Designing an antibody Fv against an ArnR1-like winged helix-turn-helix protein

The target is an ArnR1-like winged helix-turn-helix domain-containing protein from the TACK group.

Target sequence: MPIVPYNSLPWQALEILRVLHEDFDGRASLADLSGRVNLGGEEGRSKIALTDYYINKYLKGKYVSVELVEKKLYVNITEVGESIARRYSDFMSYEERMPLKKMKKKIKVEKIVGDKS

Starting Fv, numbered sequentially along each chain: VH: QVQLLESGGKLVKPGGSLRLSCAASGFTFSSRKMIWIRQAPGKGLEWISYIYPGGARKIYADSLMGRFTISRDNAKNSLYLQMNSLRTEDTAVYYCARSIVLRSSPYSFSPVFDHWGQGTLVTVSS VL: DIVMTQSPLSLPVTPGEPASISCRSSQSLVDVLGDTFLEWYLQKPGQSPQLLIYLVSNRASGVPDRFSGSGSGTDFTLKISRVEAEDAGVYYCMQTRHKTYTFGGGTKVEIK

In silico complex, binder last:
Amino acid sequence: MPIVPYNSLPWQALEILRVLHEDFDGRASLADLSGRVNLGGEEGRSKIALTDYYINKYLKGKYVSVELVEKKLYVNITEVGESIARRYSDFMSYEERMPLKKMKKKIKVEKIVGDKS
Amino acid sequence: QVQLLESGGKLVKPGGSLRLSCAASGFTFSSRKMIWIRQAPGKGLEWISYIYPGGARKIYADSLMGRFTISRDNAKNSLYLQMNSLRTEDTAVYYCARSIVLRSSPYSFSPVFDHWGQGTLVTVSS
Amino acid sequence: DIVMTQSPLSLPVTPGEPASISCRSSQSLVDVLGDTFLEWYLQKPGQSPQLLIYLVSNRASGVPDRFSGSGSGTDFTLKISRVEAEDAGVYYCMQTRHKTYTFGGGTKVEIK
């Protein structure tokens, strides 16, 4: 079974997987998914176009599949995608929208212990 | 100090409804997946439901048949379980628990339930 | 749902002797990234459950090294090398591999 390091995907791709997993139970239209994610785009940019860019460049095939149903594009998480999202979601949930660079530093810590409030 | 305190358990008649609460303190509640588990008198543990930090995704045990609803209010650090159409077999101590992630390697980690409340007793009886 | 079957249901043990508890799942608990999502919890009399073992064989913080977990796929074992009086209680295995979680039926360890 191949090991898939979280640092092989940009944070925007991980965020798309997280939202698809957490908010949509693994399946959403591109429009609905785009409306829920925040990928750091500037005001005035198409959220759908930005989301579609990250899906096609980094996620399609291995981590999600995309299908056209009745004129709508749907994004479906794969088993590999869900396994990544599940790990990312549980690990990063209180640090939502943290830049991937900062997240990669935290992931390199040898052991993650529980929340200390 | 992590604390979870369930409340709302009482005697209700079959067909009735009841809402349980779980008050959380000592950790960042809004960052944690939260879980309800129950234990009927003299019986084993039964997982009921969990809810993701954002409150949107919720998963339920199949045996509940849509009768229970988990929810959370992150501003109030509170977890809820709304129970409808109660049956005598729903009689149990109800626990809330938090999930954390524990790690065994750079690529291996798992959610676990590291802290449980003391439970609240729900009795469903005529 | 995944069925988790524990044996024995009750295990009387003389202090200082080993104990062994079996847990079997109806489906593999290995995910596509190779992790096996099997945990062990102990519920001492009058207490809430506490985590003992995660990812099959890793002891949680503060758990004595007399506790060890092993197994693969669908068959798992919790061993106590030398049982102490404080180990009395009900032991549960639990799977979190699938989106619906399940506990085993429990094994009551009694000190003779």

Every structure and binding change described here is a computed prediction, not an experimental observation.

1. The first candidate carries heavy-chain S31N+A56R. In CDR-H1, S31 hydrogen-bonds through its backbone to target S93; in CDR-H2, A56 only grazes target E22, D23 and R36. The pair is expected to enhance affinity and becomes the running best. N31 keeps the backbone bond and adds one to the backbone of target M92. R56 forms a salt bridge with target D23, despite lying near the positive R36. Longer reach may help at either position.

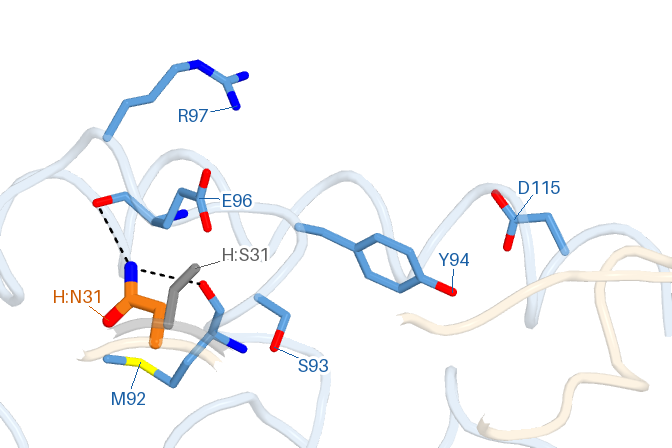
Heavy-chain S31N near target M92 and S93, with the old side chain gray, the new one orange and target residues blue. In every panel, a dashed line is a polar contact in that particular model; the description keeps to bonds found in a majority of the models.

2. Next comes heavy-chain P53K+V101P. P53 hardly reaches target E22, while V101, in CDR-H3, rests against target D90. This candidate is predicted to bind far better and is carried forward. K53 gains a salt bridge to target E22 and a hydrogen bond to S93, and P101 meets target D90, S93 and Y94. The Fv repositions, bringing heavy-chain F109 onto target D90, F91 and Y94. Charge pairing and a stiffer loop are both plausible causes.

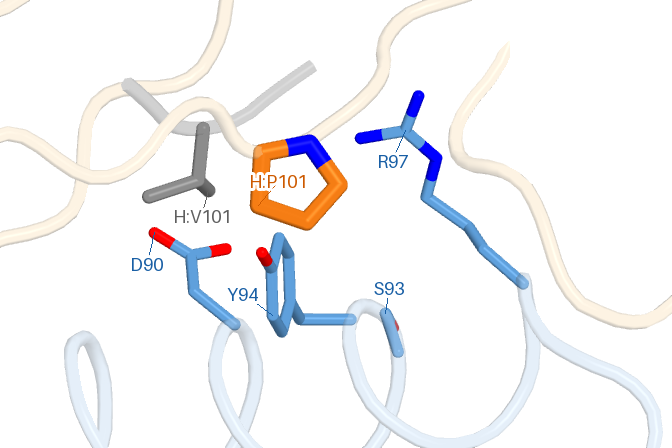
Heavy-chain V101P beside target D90, S93 and Y94.

3. Heavy-chain P101G+light-chain D35N replaces the proline lying against target D90, S93 and Y94, and a CDR-L1 aspartate paired with target R87. The change is predicted to weaken binding sharply and is dropped. Both new residues make only glancing contact, and the Fv shifts. Glycine probably costs packing and rigidity, while neutral asparagine cannot form the salt bridge.

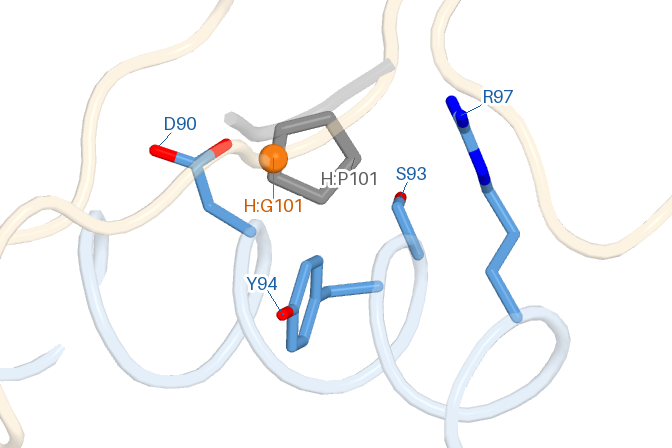
Heavy-chain P101G with target D90, S93 and Y94.

4. Heavy-chain Y52F+light-chain F37Y removes one ring hydroxyl and adds another. Y52 hydrogen-bonds to target H21 and touches E22; F37 lies against target R86. The candidate is predicted to bind better and becomes the running best. F52 contacts target H21 and E22, Y37 stays against R86, and heavy-chain N31 gains a hydrogen bond to target E96. The Y52 hydrogen bond seems dispensable, but the local contacts do not explain the gain.

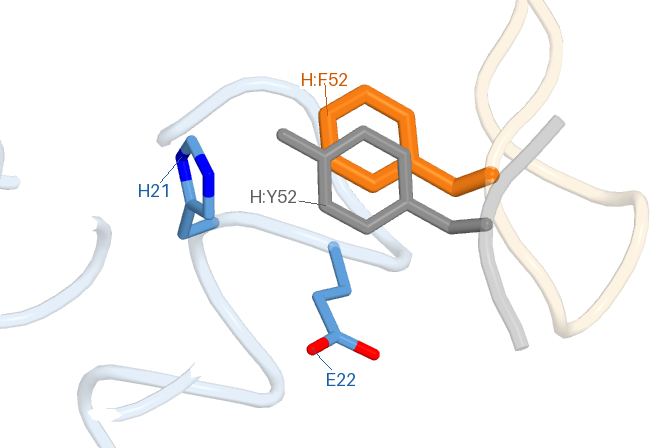
Heavy-chain Y52F next to target H21 and E22.

5. This candidate combines heavy-chain Y107F+light-chain V30E. Y107 touches target Y6 and hydrogen-bonds to target N7 and the backbone of E110 and K111; V30 has no lasting contact. Predicted affinity is about unchanged, so the running best stands. F107 lies against target I3, Y6 and E110, and E30 remains unengaged. The hydroxyl's bonds appear to add little, or new packing offsets their loss.

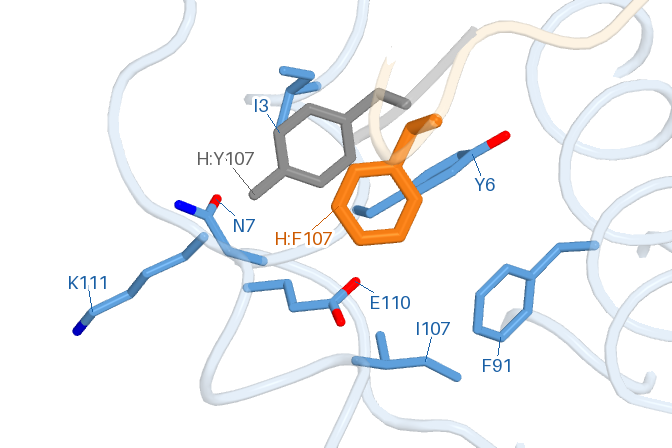
Heavy-chain Y107F among target I3, Y6, N7, E110 and K111.

6. In heavy-chain S108R+light-chain T96I, the serine has no stable partner, whereas T96, in CDR-L3, hydrogen-bonds to target R86 through both backbone and side chain. The edits are expected to reduce affinity and are discarded. R108 finds no partner either, I96 merely brushes target R86, and the Fv moves. Losing the threonine's bonds is the likelier cause, although R108 could disturb its loop.

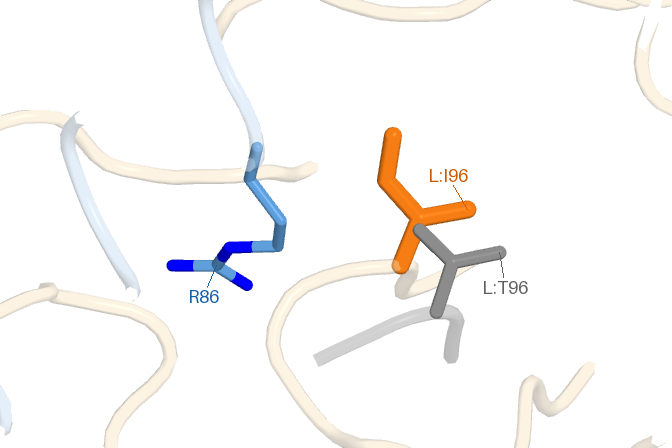
Light-chain T96I beside target R86.

7. Heavy-chain I100N+light-chain L33F changes an isoleucine without consistent target contact and a leucine touching target I3, P5, S83, I84 and R87. The combination is predicted to strengthen binding and is kept. N100 is still unengaged, while F33 covers target V80, S83, I84 and R87. Elsewhere, heavy-chain T28 gains a hydrogen bond to target E96. The ring may suit this partly hydrophobic helix face, or N100 may act indirectly through loop shape.

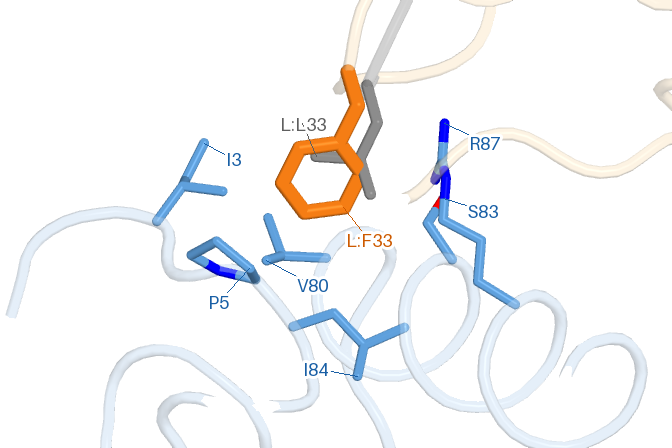
Light-chain L33F with target V80, S83, I84 and R87.

8. Heavy-chain P106S+light-chain F33L alters a proline that grazes target Y6 and reverts the ring covering target V80, S83, I84 and R87. Binding is predicted to stay much the same, and the running best is retained. S106 skims target G114, while L33 touches target S83 and R87. Unless serine compensates, leucine serves about as well as phenylalanine, which cautions against crediting F33 for the previous gain.

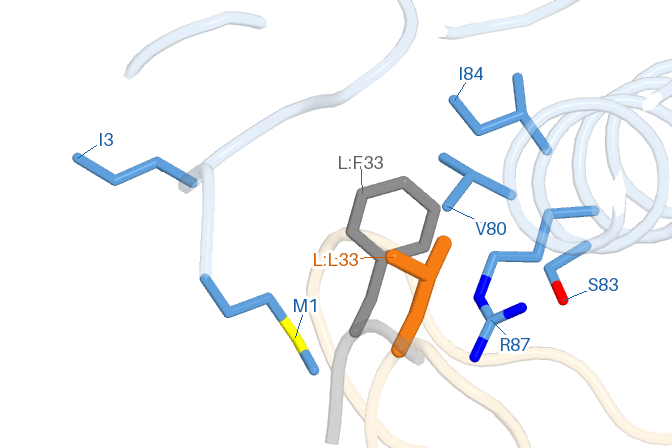
Light-chain F33L near target V80, S83, I84 and R87.

9. The next pair is heavy-chain N31S+light-chain Y37L. N31 hydrogen-bonds to target M92 and S93, and Y37 leans on target R86. This candidate is predicted to bind far worse and is set aside. S31 bonds to target E96 instead, L37 loses contact, and the Fv shifts, breaking the bonds from heavy-chain K53 to target S89. A flat ring probably supports the arginine better than leucine can, though the shorter residue at 31 may share the blame.

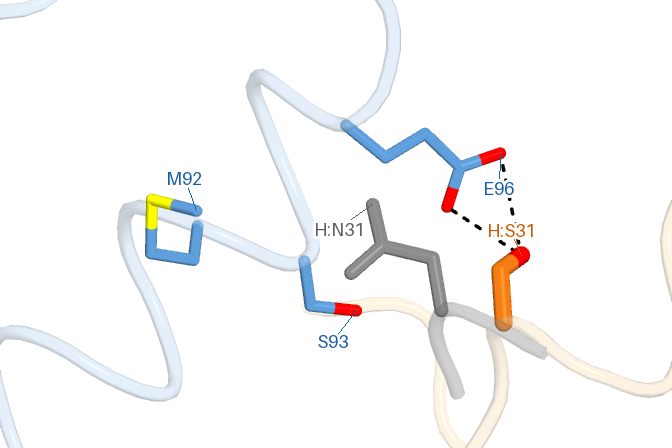
Heavy-chain N31S with target M92, S93 and E96.

10. Heavy-chain P106I+light-chain D31K replaces the proline at the fringe of target Y6 and an aspartate salt-bridged to target R87. The edits are expected to reduce affinity greatly, and neither is kept. No reliable binding arrangement emerges, so new contacts cannot be assigned. Placing lysine opposite an arginine plausibly turns attraction into repulsion, but an effect of the isoleucine cannot be excluded.

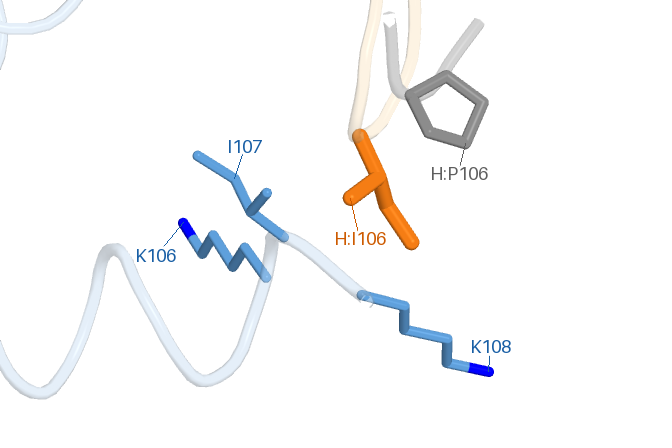
Heavy-chain P106I with target K106, I107 and K108.

11. Heavy-chain F52H+P106D edits the ring against target H21 and E22, along with the same peripheral proline. The result is predicted to bind worse, leaving the running best in place. H52 retains target E22 but loses H21, and D106 only just reaches target I112. A six-membered ring may fit position 52 better than the smaller, more polar histidine, though the added negative charge could also matter.

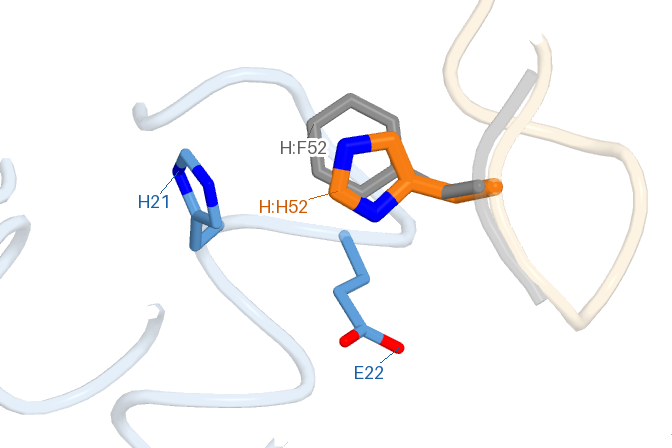
Heavy-chain F52H beside target H21 and E22.

12. Heavy-chain R32L+K53S changes two basic residues. R32 touches target S93 and pairs with E96; K53 now hydrogen-bonds to target S89 and S93. Together the edits are predicted to weaken binding and are not adopted. Both replacements make only marginal contact, and neighboring heavy-chain T28 and N31 lose their bonds to target E96 and M92, respectively. This polar, acidic surface seems to favor long hydrogen-bond donors.

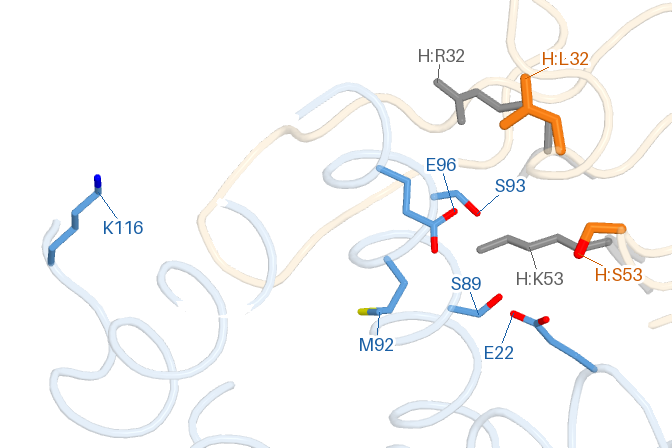
Heavy-chain R32L+K53S with target E22, S89, S93 and E96.

13. Heavy-chain R32K+F109Y revisits the arginine paired with target E96 and changes the ring lying against target D90, F91 and Y94. No clear change in affinity is expected, so the running best stays. K32 gives up the salt bridge but hydrogen-bonds to the backbone of target S93, and Y109 keeps the ring's partners. Both positions appear to tolerate similar chemistry, and the bridge to E96 looks replaceable.

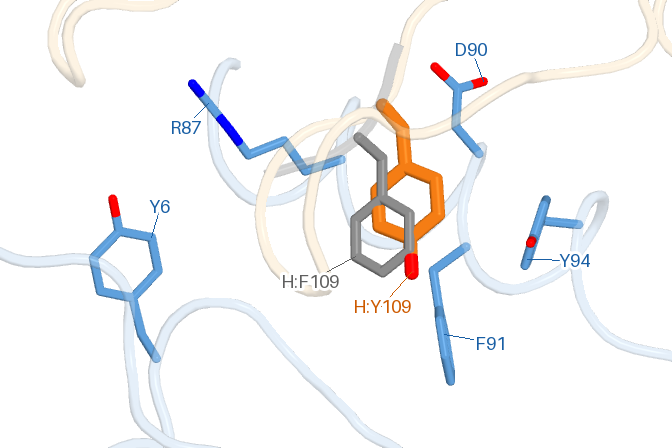
Heavy-chain F109Y against target D90, F91 and Y94.

14. Heavy-chain R103L+F109S edits two CDR-H3 residues. R103 touches target Y94 and sits near the like-charged target K106; F109 contacts target D90, F91 and Y94. The candidate is predicted to bind much worse and is dropped. L103 disengages, S109 holds only target D90, and the Fv shifts. Its new hydrogen bond probably cannot replace aromatic packing, especially as R103's contact with Y94 disappears too.

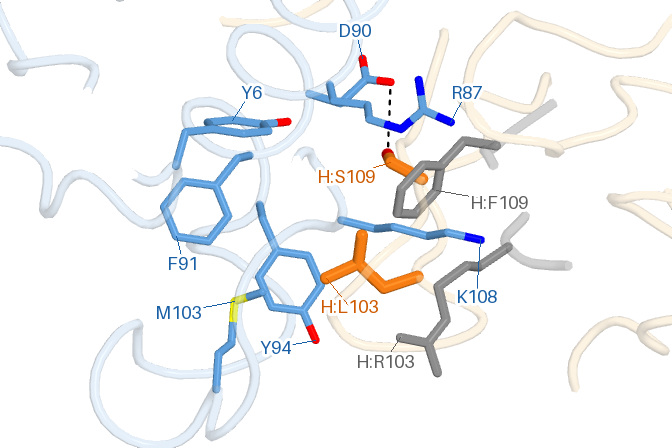
Heavy-chain R103L+F109S near target D90, F91 and Y94.

The overall best is candidate 7, which carries heavy-chain S31N+Y52F+P53K+A56R+I100N+V101P and light-chain L33F+F37Y. Its interface is modelled with confidence, and it is predicted to bind far better than the start.

Final sequence: VH: QVQLLESGGKLVKPGGSLRLSCAASGFTFSNRKMIWIRQAPGKGLEWISYIFKGGRRKIYADSLMGRFTISRDNAKNSLYLQMNSLRTEDTAVYYCARSNPLRSSPYSFSPVFDHWGQGTLVTVSS VL: DIVMTQSPLSLPVTPGEPASISCRSSQSLVDVFGDTYLEWYLQKPGQSPQLLIYLVSNRASGVPDRFSGSGSGTDFTLKISRVEAEDAGVYYCMQTRHKTYTFGGGTKVEIK

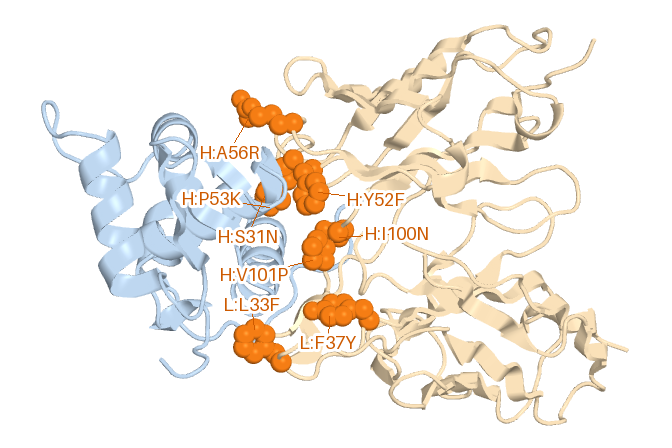
The final complex, with the target pale blue, the binder pale orange and side chains that differ from the start as orange spheres.

The predictions favor a binder that follows the target's helical stretch from E79 to Y94 and also reaches H21 to D25. Since edits came in pairs, each preference is an inference. Target R87 favors acidic partners at light-chain 31 and 35. Target R86 favors an aromatic ring at light-chain 37 and a hydrogen-bonding threonine at light-chain 96. Nearby, light-chain 33 accepts leucine or phenylalanine.

Around target D90 to Y94, the predictions favor proline at heavy-chain 101, phenylalanine or tyrosine at 109, and long or hydrogen-bonding side chains in heavy-chain N31, R32 or K32, and K53. Target H21 and E22 suit phenylalanine at heavy-chain 52, while the acidic D23 and D25 are met by heavy-chain R56 and R57 and light-chain K99.

The changes to avoid are neutralizing or reversing the charges facing target R87, replacing the aromatic rings at heavy-chain 109 or light-chain 37 with smaller side chains, putting glycine at heavy-chain 101, and stripping the hydrogen-bond donors that face target R86, S89 and S93.